Q: The target is heat shock protein HspQ: MPTGVIDKPRQAKFKIGQVVRHRIHPFRGVIFDVDPTFSNTDEWYESIPVEMRPAKDQPFYHLFAENEVTEYIAYVSEQNLLPDTSGDPIRHPQVDEVFDKDGEGNYRVKRSGLH

The starting minibinder is: SKYGYKIIPKLDEKGKAILILAVNGIQMTIDLDYAMKKFIEKNGFKTVEEALEDFIEFLFINHLAGYAGEENVTDEIEEEFYSKLRDFYKEINQ

Predicted structure:
């Protein structure tokens, strides 16, 4: 009997360097790291109102994020993200530490380990 | 607080001033040194000391209140935000 004894892999919908926006709140960012499942504390998770609380068994993304006036690092579940196709650059000051921009405004991770 | 908010200004391991803010399902880490520098330049302040109260208000309006919804921010939460940021800046300027 061939069985799917391996859990279905949780494949990330978005990738490092992709620009995304929050489904509800007016912010967007570029992804710089991905947790395959929720990796923050139980205290943090339980602080989220029950009706807003995302499933833990999905990817969570670390964003260099911005709204109209400020920049910050955000931690957001996959279910709350949409692609951002605006093409506008992300202002967060750490973007240039991690990414290069190509001529089309796309982000790719710098080759920071090279000597 | 029992529900909803986390307000943690601190120095990180490199000595950078940051604010960790959790509100309404969003965890944010704000680079306070960068944000203050930008705020001072934009508003024509000359020193951190001169700008501080307006900066704390700016952070409150655009992060905690903005993402919580104003109806969800009690006077106690607002006072906690201001007092924690004031105390933090007092400590790091000693």
């Amino acid at each position: 009997m061939p069985t799917g004894v391996i859990d279905k892999p949780r494949q990330a919908k978005f990738k490092i360097g992709q620009v995304v926006r929050h489904r509800i709140h007016p912010f967007r960012g570029v992804i710089f790291d991905v947790d395959p499942t929720f990796s923050n504390t139980d205290e943090w998770y339980e602080s989220i109102p029950v009706e807003m609380r995302p499933a833990k068994d999905q990817p969570f993304y670390h964003l260099f994020a911005e709204n109209e006036v400020t920049e910050y690092i955000a931690y957001v579940s996959e279910q709350n993200l949409l692609p951002d196709t605006s093409g506008d650059p992300i202002r967060h000051p750490q973007v240039d530490e991690v990414f290069d921009k190509d001529g089309e405004g796309n982000y790719r991770v710098k080759r920071s380990g090279l000597h | 607080s029992k529900y909803g908010y986390k307000i943690i200004p601190k120095l990180d391991e490199k000595g950078k001033a940051i604010l960790i803010l959790a509100v309404n399902g969003i965890q944010m880490t704000i680079d306070l040194d960068y944000a203050m520098k930008k705020f001072i330049e934009k508003n024509g302040f000359k020193t951190v000391e001169e700008a501080l109260e307006d900066f704390i208000e700016f952070l409150f309006i655009n992060h905690l209140a903005g993402y919580a919804g104003e109806e969800n921010v009690t006077d106690e939460i607002e006072e906690e935000f201001y007092s924690k940021l004031r105390d933090f800046y007092k400590e790091i300027n000693q």

All structures and binding outcomes here are computed rather than measured.

The first step swaps in T29E and T74S. Binder Thr29, on the third strand, makes a backbone hydrogen bond with target Ile73, while the binder's loop residue Thr74 has no lasting contact. Is binding preserved?

A: Yes, predicted binding is essentially preserved, and the starting design remains the current lead. Glu29 keeps the backbone bond, which probably depends little on the side chain. Each step builds on the current lead, and only improvements are kept.

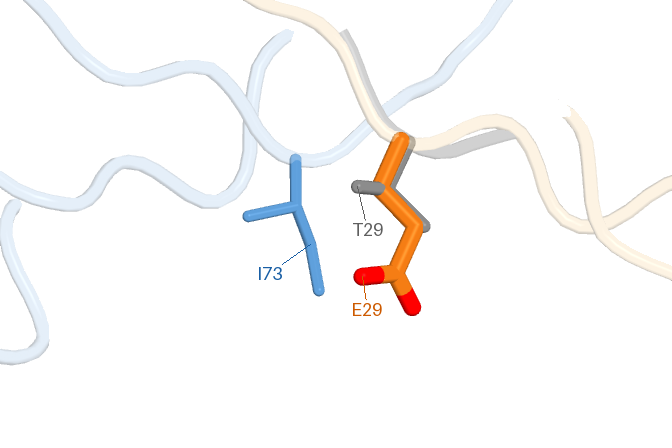
T29E beside target Ile73, with the old side chain gray, the new one orange and target residues blue. The close-ups each come from a single predicted structure, whose polar contacts are dashed; the text goes by what most predictions agree on, which may be fewer bonds.

Q: Next are G4S and I26N. The binder's loop residue Gly4 bonds backbone to backbone with target Ser47, and its strand residue Ile26 rests against target His25 and Phe27. Up, down, or flat: how does binding respond?

A: Down, in the prediction. Ser4 still bonds to Ser47, but Asn26 only grazes target His22 and His25. Lost hydrophobic packing may be responsible, though neither swap is isolated.

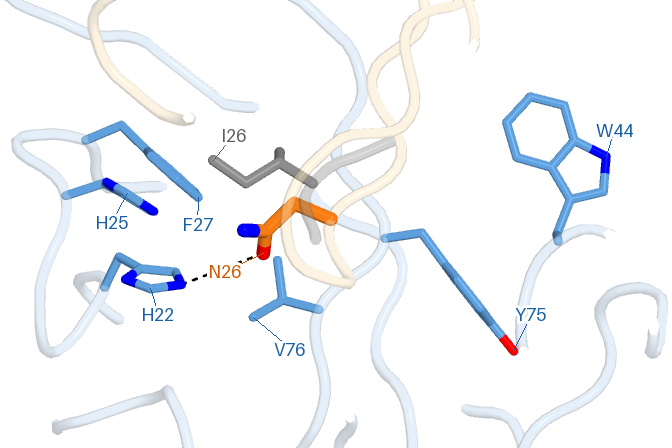
I26N with target His22, His25 and Phe27.

Q: Binder Tyr67, on the second helix, lies against target His25, Pro26, Phe27 and Tyr72, and hydrogen-bonds to target Asn67 and Tyr72. Up, down, or flat after Y67Q?

A: Predicted binding is sharply down. Gln67 keeps only the bond to Tyr72, and binder Asn62 loses its backbone bond to target Asn67. Glutamine apparently cannot replace the ring's broad packing surface.

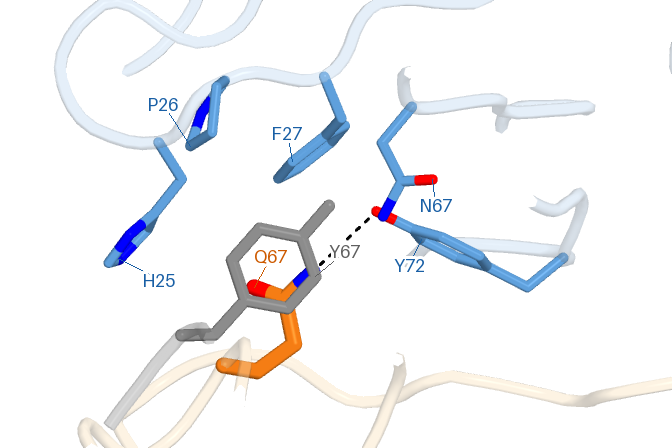
Y67Q among target His25, Pro26, Phe27, Asn67 and Tyr72.

Q: On the same helix, binder His63 touches target Thr70 and Tyr72, hydrogen-bonding to Thr70. Does H63L preserve binding?

A: It preserves and improves predicted binding, so this becomes the current lead. Leu63 touches both residues without the hydrogen bond. A nonpolar side chain seems to suit this spot, even though binder Phe58 loses contact with Thr70 and binder Asn62 loses its bond to target Asn67.

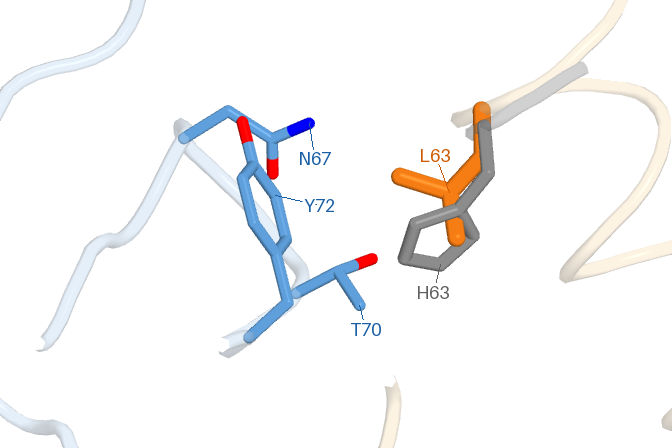
H63L with target Asn67, Thr70 and Tyr72.

Q: Binder Gln27, on the third strand, touches and hydrogen-bonds to target Trp44 and pairs backbones with target Tyr75. Binder Asn62, on the second helix, touches target Val69. Do Q27V and N62L send binding up, down, or leave it flat?

A: Far down, as modelled. Val27 keeps the packing and pairing but loses the Trp44 bond. Leu62 shifts to target Thr70 and Tyr72, and binder Tyr67 loses packing against target Asn67. Either swap could be responsible.

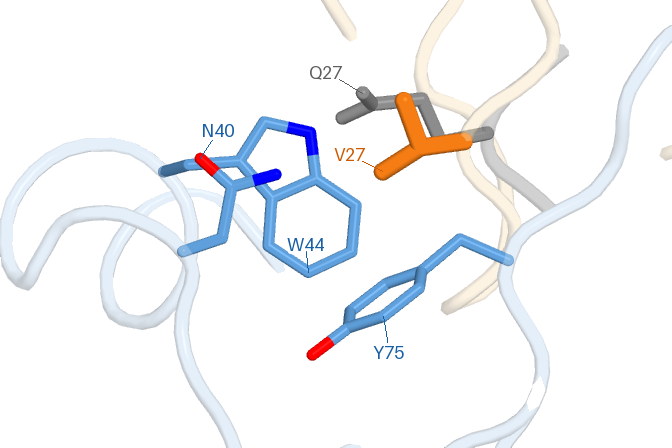
Q27V with target Asn40, Trp44 and Tyr75.

Q: Binder Lys6, on the first strand, forms a salt bridge with target Glu43. Binder Lys38, on the first helix, forms one with target Glu71, near the target's like-charged Arg91. Up, down, or flat after K6R and K38M?

A: Flat, by prediction, so neither is kept. Arg6 lies against target Trp44 and Ser47, while Met38 has no lasting contact. The salt bridges may contribute little, as is common near solvent.

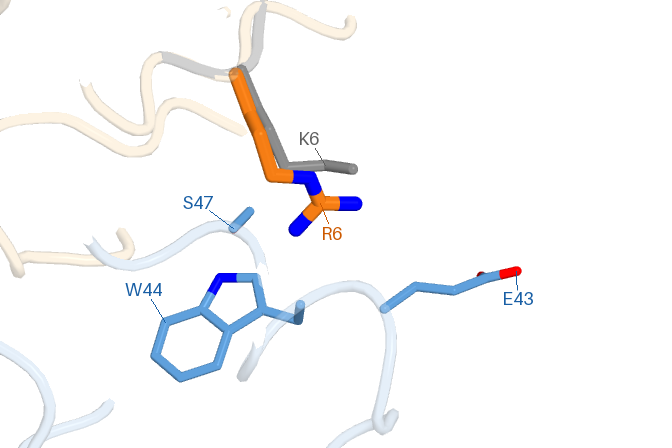
K6R with target Glu43, Trp44 and Ser47.

Q: K6Q and Y67V replace the binder's bridge to target Glu43 and its ring against target His25, Pro26, Phe27, Asn67 and Tyr72. Is binding preserved?

A: No, predicted binding is greatly reduced. Gln6 skims target Glu43 and Trp44, and Val67 makes only a backbone bond to His25. As with Y67Q, losing the ring is the likely cost.

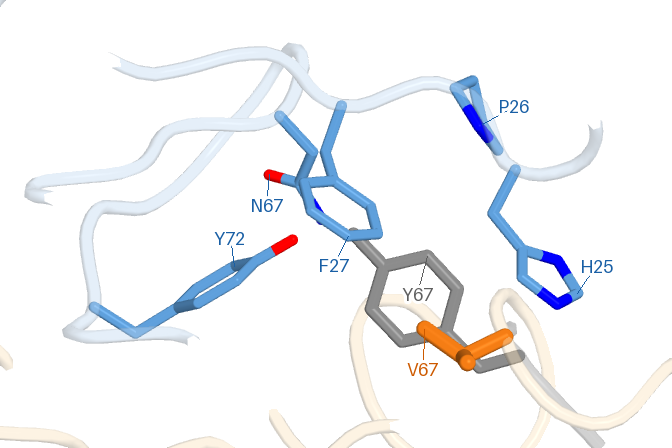
Y67V among target His25, Pro26, Phe27, Asn67 and Tyr72.

Q: On the binder's third strand, Met28 rests on target Tyr72, and Ile30 brushes target Glu71 and Tyr72. Which way does binding go with M28V and I30Y?

A: Steeply down, in the prediction. The complex has no reliable modelled arrangement, so contacts cannot explain the drop.

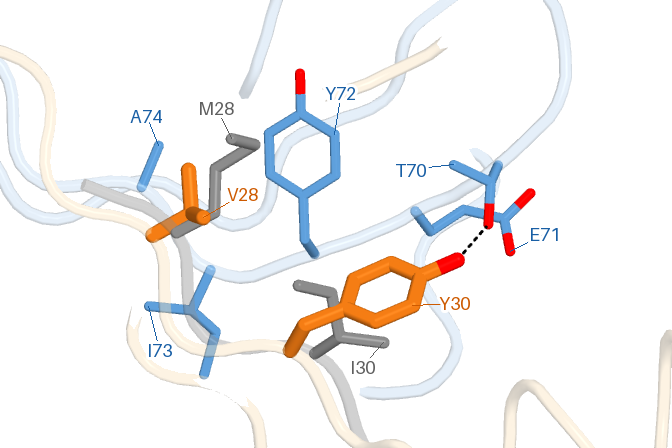
M28V and I30Y with target Thr70 through Ala74.

Q: Binder Leu63 touches target Thr70 and Tyr72, and binder Tyr67 spans the neighboring patch around target Phe27. Up, down, or flat after L63S and Y67R?

A: Computed binding is far down. Ser63 hardly reaches Thr70, and Arg67 only grazes target Asn67. These polar replacements probably remove too much of the helix's packing.

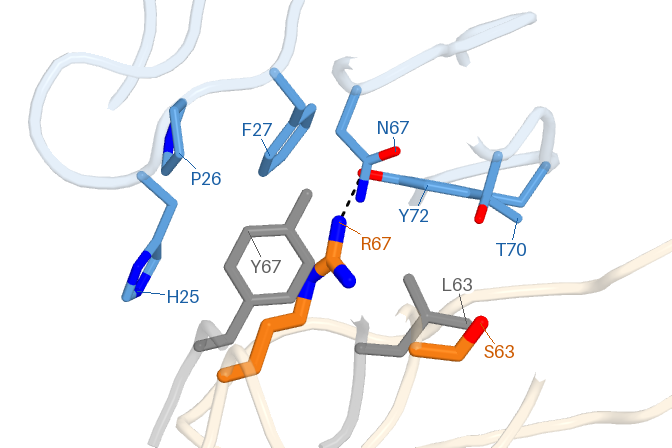
L63S and Y67R with target His25, Phe27, Asn67, Thr70 and Tyr72.

Q: K6I and K38L replace the binder lysines that bridge to target Glu43 and Glu71. Is binding preserved?

A: Yes, predicted binding is about the same, and the current lead stays. Ile6 lies against target Glu43, Trp44 and Ser47, while Leu38 just brushes Glu71. Again the two salt bridges look dispensable.

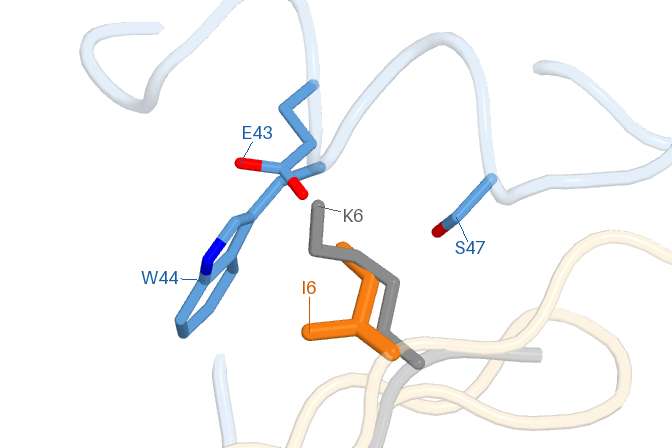
K6I with target Glu43, Trp44 and Ser47.

Q: K6R and I26Y change the binder's bridge to target Glu43 and its packing against target His25 and Phe27. How do they affect binding?

A: It is predicted to fall sharply. Arg6 touches target Ser47. Tyr26 keeps both partners and hydrogen-bonds to His25, but binder Tyr67 loses packing against target Asn67. Since K6R is tolerated in another pair, crowding by the new ring is plausible.

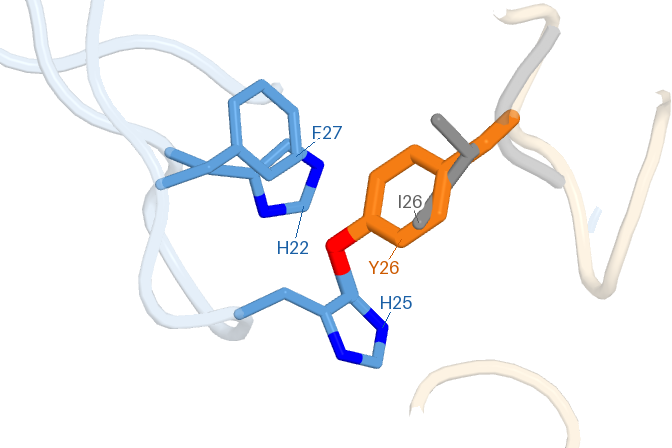
I26Y with target His22, His25 and Phe27.

Q: Binder Gln27 touches and hydrogen-bonds to target Trp44. It and binder Thr29 pair backbones with target Tyr75 and Ile73, respectively. Up, down, or flat after Q27M and T29I?

A: Up, as predicted, and both swaps join the current lead. The backbone bonds remain, and Met27 rests against target Asn40 and Trp44. Methionine's flexible, nonpolar chain may suit the tryptophan ring, and isoleucine may steady the strand, but their contributions cannot be separated.

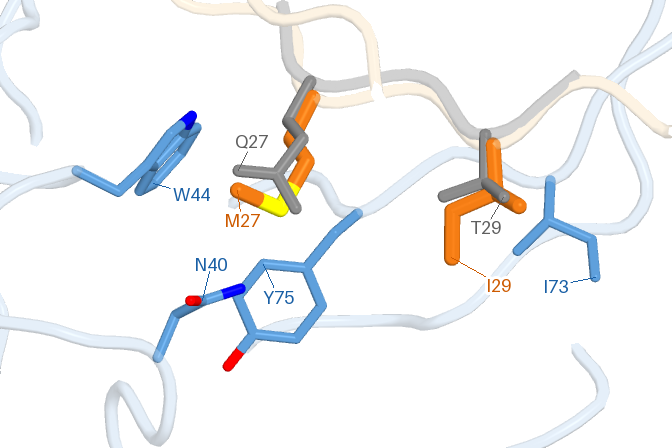
Q27M and T29I with target Asn40, Trp44, Ile73 and Tyr75.

Q: Binder Tyr34, on the first helix, lies against target Pro93, and binder Phe58, on the second, against target Val69. Do Y34M and F58V preserve binding?

A: No, modelled binding is much weaker. Met34 still meets Pro93, but Val58 scarcely reaches Val69. Valine may be too short, though losing the tyrosine could also matter.

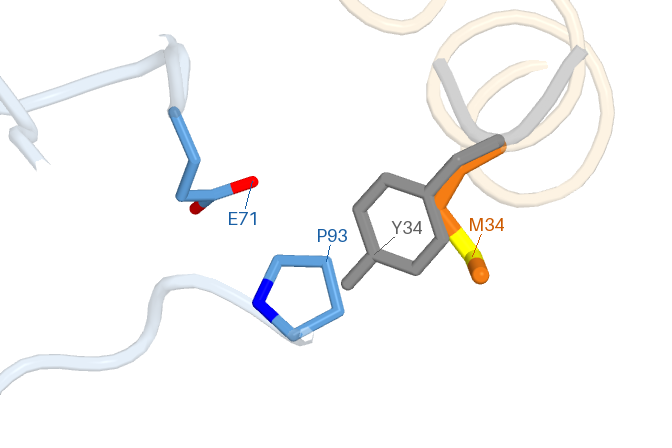
Y34M with target Glu71 and Pro93.

Q: Binder Lys6 now only grazes target Trp44, while binder Ala22, on the second strand, sits against it. What do K6I and A22K do to binding?

A: Predicted binding goes down. Ile6 has no lasting contact. Lys22 touches Trp44 and hydrogen-bonds to target Ser47, but binder Met27 loses contact with target Asn40. K6I is tolerated in an earlier pair, so the long, charged lysine is the likelier cause.

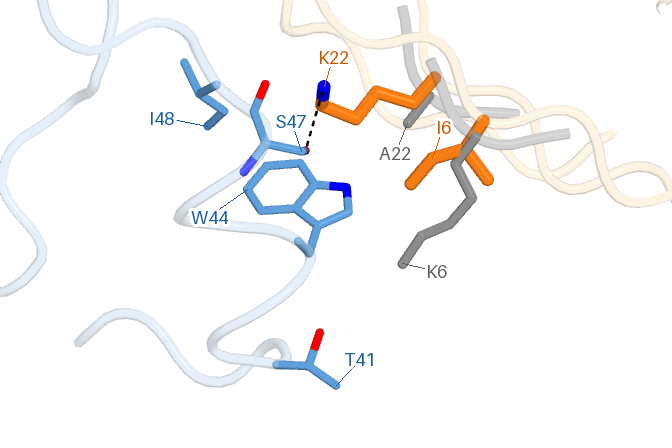
K6I and A22K with target Thr41, Trp44, Ser47 and Ile48.

Q: Binder Phe58 touches target Val69, and binder Tyr67 covers the patch around target Phe27, bonding to target Asn67 and Tyr72. Up, down, or flat after F58V and Y67W?

A: Far down, by computation. Val58 only skims Val69, and Trp67 touches Tyr72 alone, without either hydrogen bond. The larger ring may fit poorly, but F58V could share the blame.

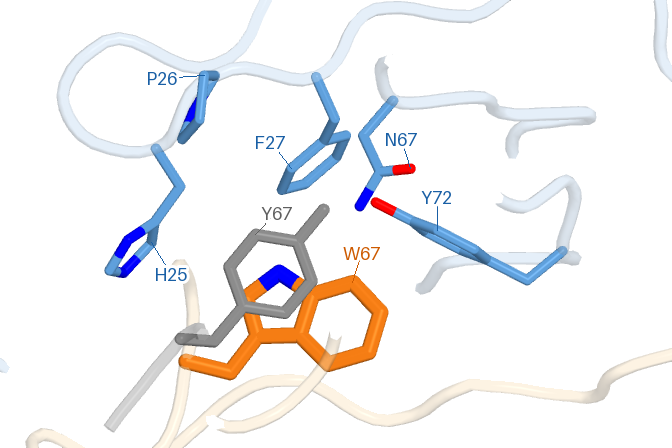
Y67W among target His25, Pro26, Phe27, Asn67 and Tyr72.

Q: Binder Tyr34 rests on target Pro93, and binder Asn62 on target Val69. Is binding preserved with Y34R and N62D?

A: No, predicted binding is reduced. Both contacts survive, Arg34 adds a salt bridge to target Glu71, and Asp62 hydrogen-bonds to target Asn67 and Thr70. These contacts don't explain the decline; stripping water from the new charges may cost more than the bonds return.

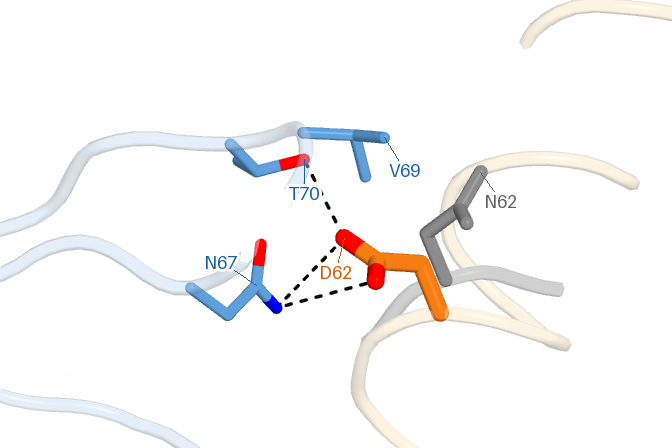
N62D with target Asn67, Val69 and Thr70.

Q: Binder Ala22 sits against target Trp44. Does A22I move binding up, down, or leave it flat?

A: Flat, as modelled, so alanine stays. Ile22 touches the same tryptophan, suggesting room for extra nonpolar bulk but little reward for it.

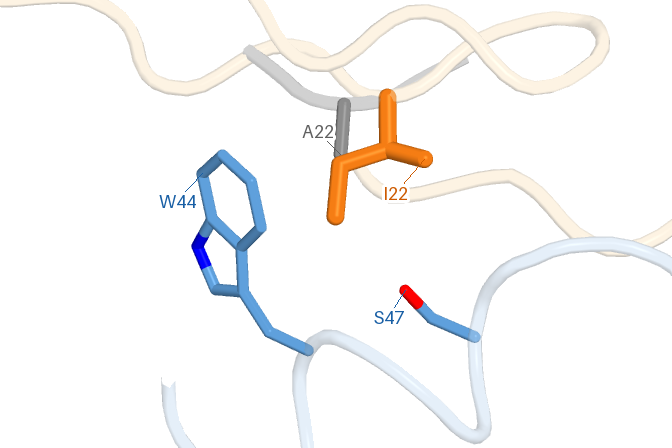
A22I with target Trp44 and Ser47.

Q: Neither binder Lys2, in a loop, nor binder Gly66, on the second helix, consistently touches the target. Up, down, or flat after K2R and G66L?

A: Up, in the prediction, and both enter the current lead. Arg2 has no lasting contact, but Leu66 rests on target Pro26. Binder Tyr3 also gains packing against target Ser47 and Ile48 and a hydrogen bond to the backbone of target Val50. The added hydrophobic contact, the closer loop or both may help.

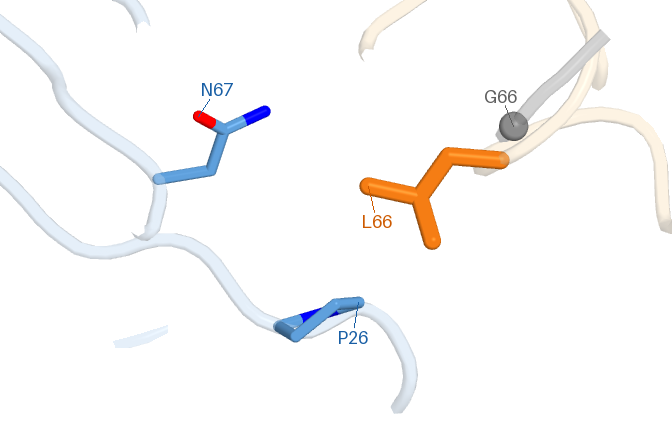
G66L with target Pro26 and Asn67.

Q: Which design is best overall?

A: The one carrying K2R, Q27M, T29I, H63L and G66L, which has a confidently modelled interface and is predicted to bind far better than the start: SRYGYKIIPKLDEKGKAILILAVNGIMMIIDLDYAMKKFIEKNGFKTVEEALEDFIEFLFINLLALYAGEENVTDEIEEEFYSKLRDFYKEINQ

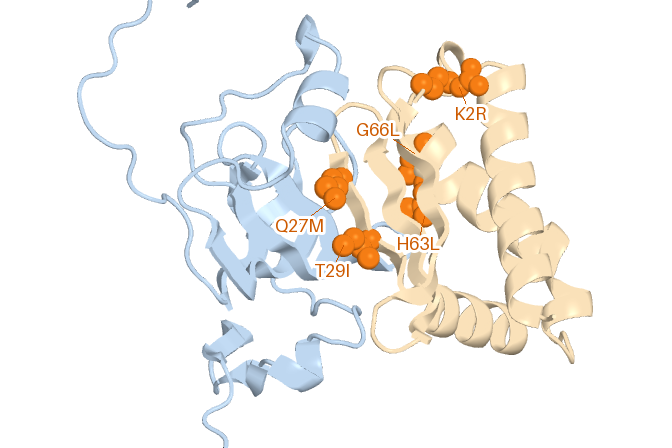
The final complex, with the target pale blue, the binder pale orange and side chains that differ from the start as orange spheres.

Q: What does this target want from a binder?

A: The predictions favor a strand paired with target Ile73 and Tyr75, beside a helix covering target Tyr72 and its neighbors. On the binder's helix, they favor Tyr67 for both its ring and its hydrogen bonds, nonpolar Leu63, and probably Leu66, aromatic Phe58 and neutral Asn62. On its strand, they favor nonpolar Ile26, Met27, Met28, Ile29 and Ile30, though that evidence comes from paired swaps.

The salt bridges at binder positions 6 and 38 appear optional. The predictions argue against replacing binder Tyr67 and, less directly, against asparagine or tyrosine at 26, a smaller side chain at 58, and new charges at 22, 34 or 62, even where those add hydrogen bonds or salt bridges.